# Substitutions in a minibinder against plant actin-related protein 2/3 complex subunit 3

Target sequence: MVYHSSFVDEEGVTKACGCPLLPLKSHIKGPAPVSEQDKTDIVDEAITFFRANVFFTNFDIKSPADKLLIYLTFYINVALKRLEGCRTLAVGTKAIINLGLEDIPVPGETGFPFPGLFSLPQSQDEAELFRNYLKQVREETSGRLLSVAYRANGTPNKWWLAFAKRKFMNVVVL

Starting binder sequence: QKKIRINNGFFGGTYIFDSASEAAEGAFKFLDQFVEKVKEENDEDEDEDDSELEEFLKEMKKYIKEFEKELEKQ

This is the structural model for those sequences.
Amino acid sequence: MVYHSSFVDEEGVTKACGCPLLPLKSHIKGPAPVSEQDKTDIVDEAITFFRANVFFTNFDIKSPADKLLIYLTFYINVALKRLEGCRTLAVGTKAIINLGLEDIPVPGETGFPFPGLFSLPQSQDEAELFRNYLKQVREETSGRLLSVAYRANGTPNKWWLAFAKRKFMNVVVL
Amino acid sequence: QKKIRINNGFFGGTYIFDSASEAAEGAFKFLDQFVEKVKEENDEDEDEDDSELEEFLKEMKKYIKEFEKELEKQ
């Protein structure tokens, strides 16, 4: 069992690769519609649910928004691994910037982490739209992750960084 | 009742439980072990704030109770 996204059946939301391009509370340039700063977005959900969803259960999909949630959970795990040993917010910020410079594969390309979970793009335009959305949502997630992984004085929050070694946990009803 | 399998990603191991209640008990034990390990690895943290641990525990214990309830439905 897993916490699922609340963004079920969002009307008027563009999809790419079978994934709804949900609005973001973001000033970062990209294709996401802008969400109001006082509302919860998918990035807030990914961070809020991360520790419970990876500590006790594996992911399952109840709606298309859960595809984005699982992708962001994967991304948070990668980001935390890059933050391992980064003793201050300043060092951690540099490590996350370097992660953001890496190429971002889309479904069908080598290195995409979830073969078969997302639909293949039907055109180059769809592929680039999804790539740009992933770039935007990853960058936003990185910024918010740094604010929970480090305290106000710039030292690490160990109850977040302990998850740098976290692997997905499987719960199966036999 | 169906058996429940939990693979523990932090310490390794596969655990099989005969009921939702036993699976929840196992999850509470895994949480305690995780907390103990994190404290052991960071026992020199002079800036430690117990409110971070309290928030973390509240979050995880709430989840384990919900987890048990969902397993009982199956």
């Amino acid at each position: 069992m897993v916490y699922h996204s609340s963004f079920v059946d969002e009307e008027g939301v563009t999809k790419a690769c079978g994934c709804p391009l949900l609005p973001l509370k973001s000033h970062i340039k990209g294709p996401a519609p802008v969400s109001e700063q006082d509302k919860t977005d998918i990035v807030d959900e990914a961070i809020t649910f991360f520790r419970a969803n990876v500590f006790f259960t594996n992911f399952d999909i109840k709606s298309p928004a859960d595809k984005l949630l699982i992708y962001l959970t994967f991304y948070i795990n990668v980001a935390l691994k890059r933050l391992e040993g980064c003793r201050t917010l300043a060092v951690g910020t540099k490590a996350i910037i370097n992660l953001g410079l890496e190429d971002i594969p889309v479904p069908g390309e080598t290195g995409f982490p979830f073969p078969g979970l997302f639909s293949l793009p039907q055109s180059q335009d769809e592929a680039e739209l999804f790539r740009n959305y992933l770039k935007q949502v990853r960058e936003e997630t990185s910024g918010r992750l740094l604010s929970v992984a480090y305290r106000a004085n710039g030292t690490p929050n160990k109850w977040w960084l302990a998850f740098a070694k976290r692997k997905f946990m499987n719960v199966v009803v036999l | 009742q169906k058996k429940i399998r939990i693979n523990n990603g932090f310490f390794g191991g596969t655990y099989i439980f005969d009921s939702a209640s036993e699976a929840a008990e196992g999850a509470f034990k895994f949480l305690d072990q995780f907390v103990e390990k994190v404290k052991e690895e960071n026992d020199e943290d002079e800036d430690e704030d117990d409110s971070e641990l309290e928030e973390f525990l509240k979050e995880m214990k709430k989840y384990i109770k919900e987890f048990e309830k969902e397993l009982e439905k199956q």

The target is subunit 3 of the actin-related protein 2/3 complex from a flowering plant. The site includes a helical surface bearing target Arg51, Phe55, Trp159 and Phe163, a basic edge at target Arg151 and Lys158, and the C-terminal segment ending in target Leu174. The 74-residue binder lays two helices over the helical surface, brings an acidic loop to the basic edge, and pairs its first strand with the C-terminal segment.

All structures and binding effects described here are computed predictions, not experimental observations. Each design makes substitutions in the parent sequence, meaning the best binder up to that point.

## The helical surface

Design 1 combines Phe34His, Val38Arg and Glu70Ile and is predicted to bind worse than the starting sequence. Binder residue 34 trades target Phe55 and Phe163 for Phe168, while the new arginine lies near the like charge of target Lys165. Lost aromatic packing and repulsion may outweigh the isoleucine's new contact with target Val2.

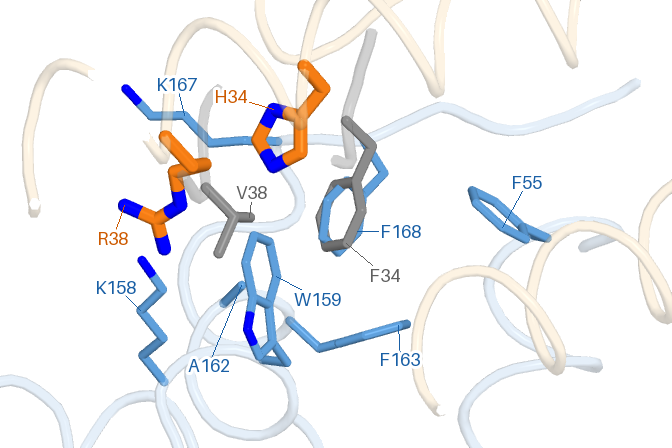
Val38Arg and Phe34His are shown near target Phe55, Trp159, Phe163 and Phe168, with old side chains gray, new ones orange and target residues blue. Dashes in these pictures mark polar contacts in a single prediction; a bond that most other predictions lack is treated as absent in the text.

Design 2, Leu53Tyr alone, is predicted to bind more tightly and becomes the parent sequence. Both side chains rest against target Trp159, so no new partner explains the gain. An aromatic ring may simply cover the indole better.

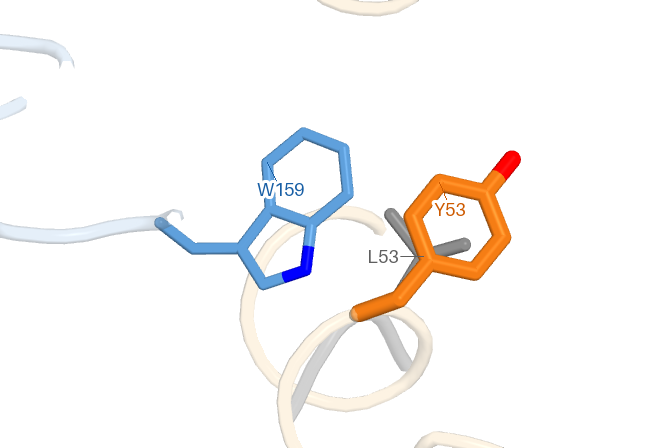
Leu53Tyr is shown beside target Trp159.

Design 3 adds Tyr63Ala and Phe67Lys, and predicted affinity is higher, so both are retained. Binder residue 63 gives up target Tyr3 and a hydrogen bond to the target Thr48 backbone but still touches target Ala52. The lysine keeps its predecessor's contacts with target Val2, Phe56 and Val171. Reduced bulk may let the second helix settle, as binder Leu71 now reaches target Val171.

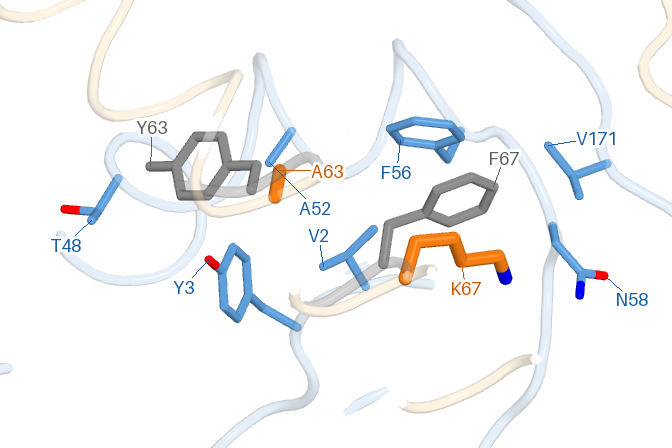
Tyr63Ala and Phe67Lys are shown with target Val2, Tyr3, Ala52, Phe56 and Val171.

## The first strand and flanking helices

Design 4, with Lys3Leu, Arg5Met and Tyr53Phe, underperforms in silico. Binder residues 3 and 5 lose their backbone hydrogen bonds to target Leu174 and Val172, respectively, whereas binder residue 53 stays against target Trp159. Frayed strand pairing is the likelier cause.

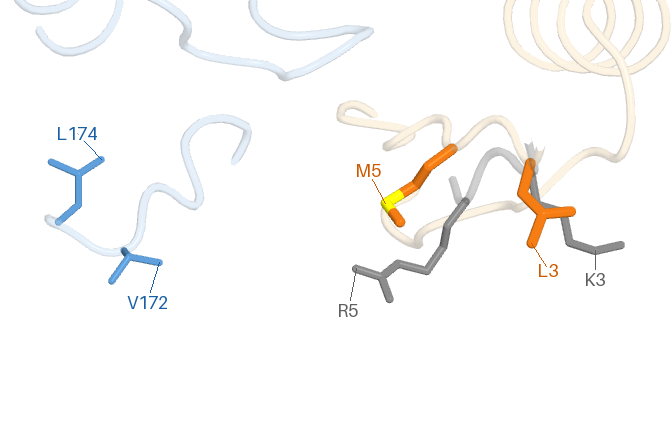
Arg5Met and Lys3Leu are shown with target Val172 and Leu174.

Design 5 introduces Val35Trp, Glu41Leu and Glu52Trp and is predicted to bind far worse. In the parent sequence, the valine touches target Trp159 and the glutamates form salt bridges with target Arg166 and Arg151. The variant cannot be placed reliably on the target, so crowding and lost charge pairing are only possible explanations.

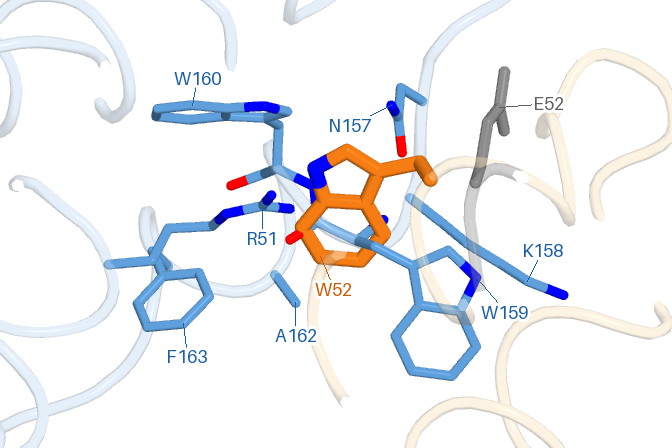
Glu52Trp is overlaid on the parent sequence's pose, near target Arg51, Asn157, Lys158 and Trp159.

In design 6, Glu59Val, Ala63Phe and Lys67Phe together are predicted to diminish binding. The salt bridge to target Arg51 passes from binder residue 59 to binder Glu55. Binder Phe63 gains target Val2, Phe55 and Phe56, but binder Asn7 loses a hydrogen bond to target Asn170. The added rings may improve local packing at the expense of the fit elsewhere.

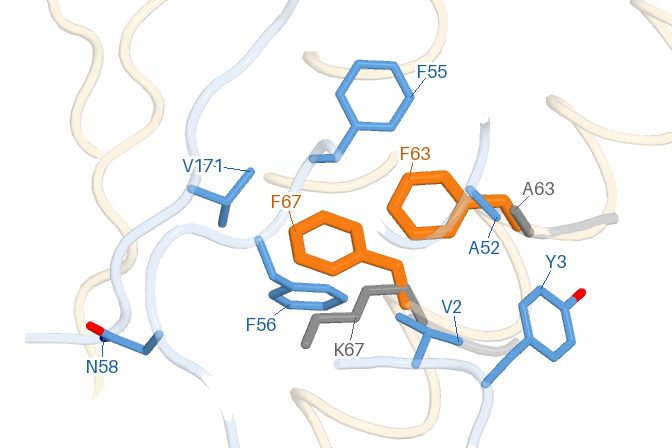
Ala63Phe and Lys67Phe are shown with target Val2, Ala52, Phe55, Phe56 and Val171.

Design 7 carries Lys3Asn, Val35Phe and Glu41Lys, and predicted affinity is much lower. Binder residue 41 exchanges its salt bridge with target Arg166 for a probably repulsive position near target Lys165. Binder residue 35 still meets target Trp159, but the binder shifts, losing backbone bonds to target Val172 and Leu174.

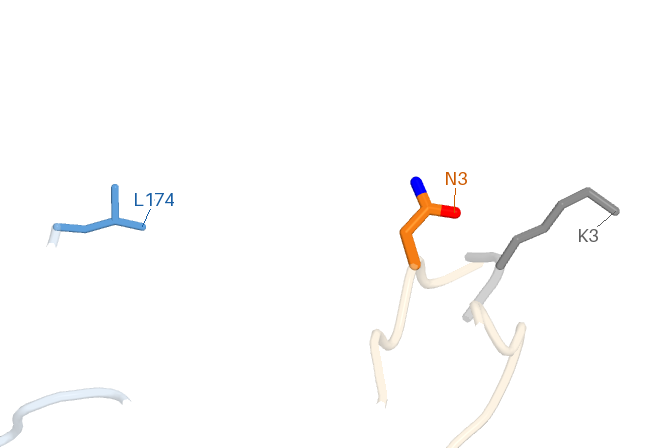
Lys3Asn is shown beside target Leu174.

Design 8, with Glu44Asp, Glu59Val and Glu66Asp, outperforms the parent sequence in silico and replaces it. Binder Asp66 adds a hydrogen bond to the existing contact with target Tyr3, a plausible but unisolated source of the gain. Binder Glu55 again takes over the salt bridge to target Arg51, and binder residue 44 has no lasting contact in either form. The presence of Glu59Val here suggests that the phenylalanines are the liability in design 6.

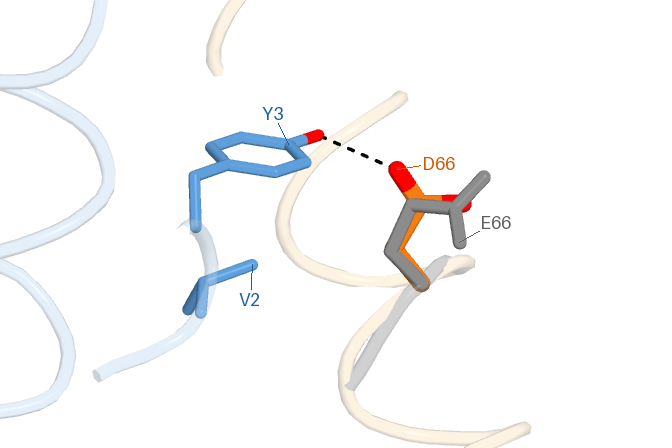
Glu66Asp is shown with target Val2 and Tyr3.

## The target's C-terminal segment and adjoining aromatic patch

Design 9 combines Asn7Asp, Asn8Asp and Ala27Met, is predicted to bind better, and is carried forward. Binder Asp7 keeps its backbone pairing with target Asn170 and hydrogen-bonds to it further, while binder residue 8 leaves target Met169. The methionine extends beyond target Phe56 to Met169 and Val171, and binder Phe30 and Phe34 both gain target Phe55. A more continuous hydrophobic layer may contribute, though the substitutions are not tested separately.

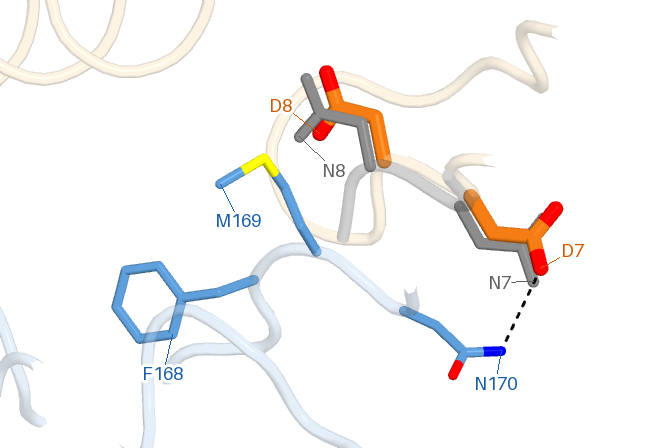
Asn7Asp and Asn8Asp are shown with target Phe168, Met169 and Asn170.

Design 10, Ile6Lys alone, is predicted to bind more weakly. Isoleucine lies against target Met169 and Val171, whereas lysine finds no stable partner. The pairing rearranges, with binder Gly13 and Tyr15 bonding to the target Asn170 backbone and binder Lys3 releasing target Leu174. This nonpolar spot appears unsuited to a charge.

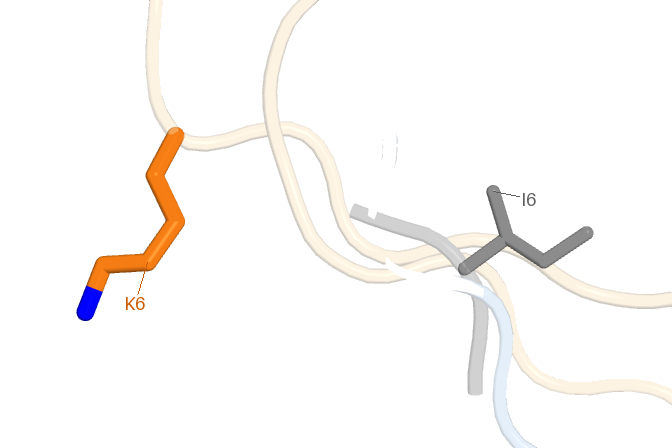
Ile6Lys is shown with the previous binder overlaid on the new pose, with no target residue near enough to draw.

For design 11, with Asp7Leu, Val38Tyr and Glu48Gln, predicted affinity is far lower. Binder residue 48 loses its salt bridge to target Lys158 and hydrogen bond to target Trp159, and the leucine retains only backbone pairing with target Asn170. A new hydrogen bond from the tyrosine to the target Lys158 backbone apparently cannot compensate.

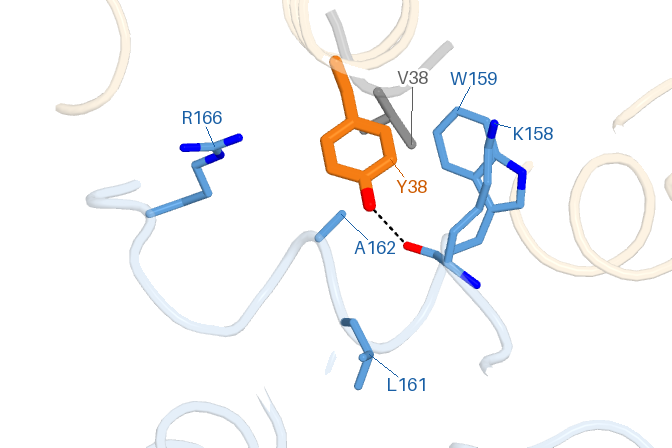
Val38Tyr is shown with target Lys158, Trp159 and Ala162.

Design 12 makes Leu31Ala, Asp45Val and Met60Arg and underperforms by a wide margin in silico. Binder residue 45 forfeits salt bridges to target Arg151 and Lys158. Binder residues 31 and 60 still touch target Phe55, but the latter loses target Arg51 and Phe163. Both removing an acid from the basic edge and putting a charge into the aromatic patch could be costly.

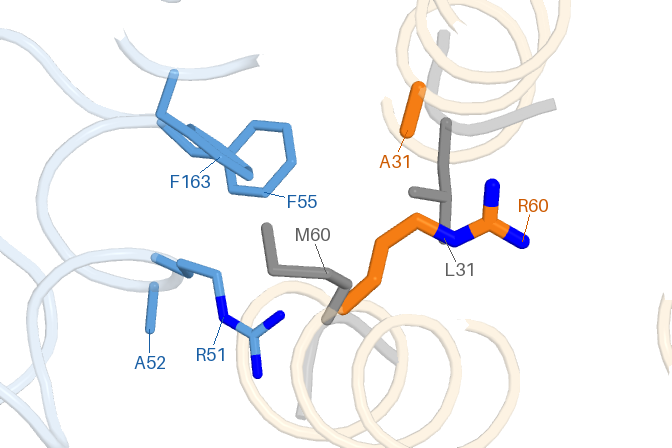
Met60Arg and Leu31Ala are shown with target Arg51, Ala52, Phe55 and Phe163.

Arg5Trp, the only substitution in design 13, is predicted to diminish binding sharply. Tryptophan preserves the backbone bond to target Val172 and contact with target Leu174, and adds packing against the valine. These local contacts do not explain the result. Losses elsewhere, including binder Asp7's hydrogen bond to target Asn170 and binder Ile16's contact with target Leu174, suggest a disturbed sheet.

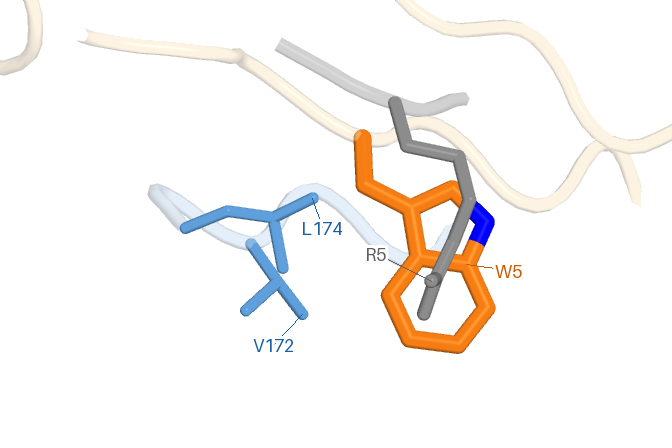
Arg5Trp is shown with target Val172 and Leu174.

## The basic edge and the paired strands

Design 14 isolates Tyr53Phe and leaves predicted affinity essentially unchanged, so tyrosine stays. Either ring lies against target Trp159, suggesting that the hydroxyl is dispensable. This also points to the strand-side substitutions in design 4, although the parent sequence differs.

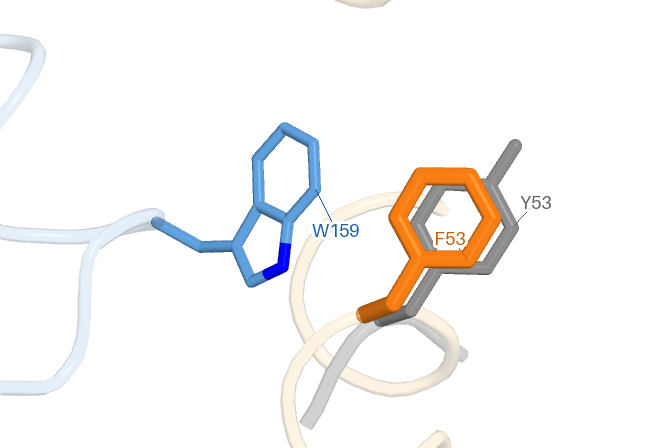
Tyr53Phe is shown beside target Trp159.

Design 15 pairs Phe30Ile with Glu52Asp and is predicted to bind worse. The isoleucine keeps target Met169 but lacks the ring's contacts with target Phe55 and Phe168. The aspartate still pairs with target Arg151, while the loop's salt bridges rearrange, with binder Asp47 engaging and Asp45 disengaging. Either region could account for the decline.

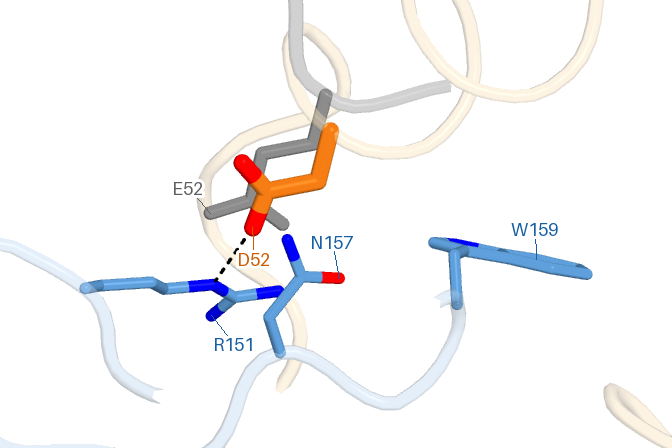
Glu52Asp is shown with target Arg151, Asn157 and Trp159.

Design 16, with Lys3Met and Asp47Glu, is predicted to bind about as well as the parent sequence and is not adopted. Methionine preserves both the backbone bond and the packing with target Leu174. The glutamate gains a salt bridge to target Arg151 without evident benefit, perhaps because other acids already serve that arginine.

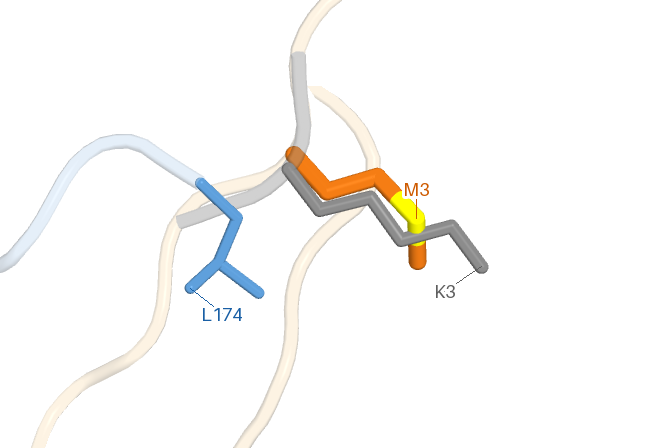
Lys3Met is shown beside target Leu174.

Design 17 combines Arg5Leu, Ile6Leu and Lys67Tyr, and predicted affinity is lower. Binder residues 6 and 67 keep their partners, while the side chain of binder residue 5 moves from target Leu174 to Val172. Binder Gly9 and Phe10 lose target Phe168, so altered side-chain shapes may unsettle the adjoining loop.

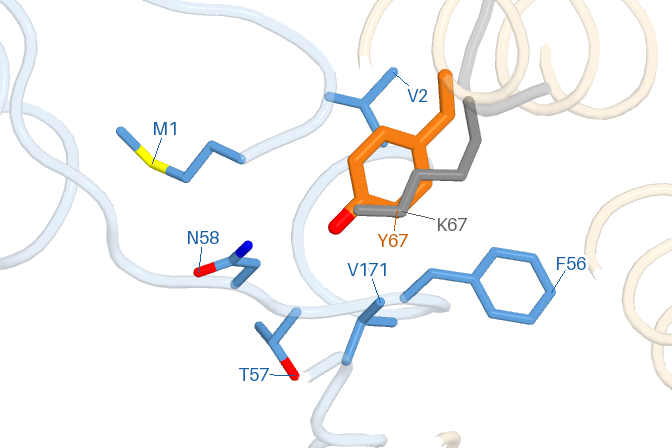
Lys67Tyr is shown with target Val2, Phe56 and Val171.

## The complete interface

Design 9 is the best overall and is predicted to bind far better than the starting sequence. It carries Asn7Asp, Asn8Asp, Ala27Met, Glu44Asp, Leu53Tyr, Glu59Val, Tyr63Ala, Glu66Asp and Phe67Lys.

Final binder sequence: QKKIRIDDGFFGGTYIFDSASEAAEGMFKFLDQFVEKVKEENDDDEDEDDSEYEEFLKVMKKAIKDKEKELEKQ

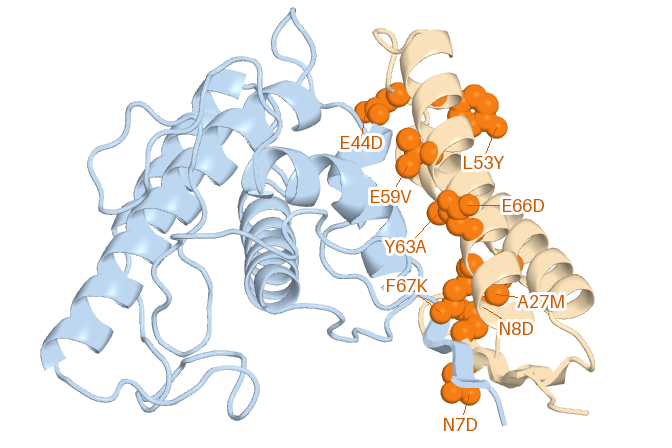
The final complex is shown with the target pale blue, the binder pale orange and side chains that differ from the start as orange spheres.

The predictions favor a binder that pairs residues 3, 5, 7 and 9 with the backbone of target Leu174, Val172, Asn170 and Phe168, keeping arginine at position 5 and isoleucine at 6. Beside this strand, they favor hydrophobic binder residues Met27, Phe30, Phe34 and Met60 over the patch formed by target Phe55, Phe56, Phe163 and Phe168. An aromatic ring at binder position 53 suits target Trp159, and acids at binder positions 45, 48 and 52 complement target Arg151 and Lys158. Further along the second helix, binder Ala63 with Lys67 is preferred to a pair of rings, and binder Asp66 offers a hydrogen bond to target Tyr3.

The clearest substitutions to avoid are lysine at binder position 6 and tryptophan at 5. Less directly, the combined substitutions argue against large rings at binder positions 35 and 38, positive charges at 38, 41 and 60, and removal of the acids that face the target's basic edge.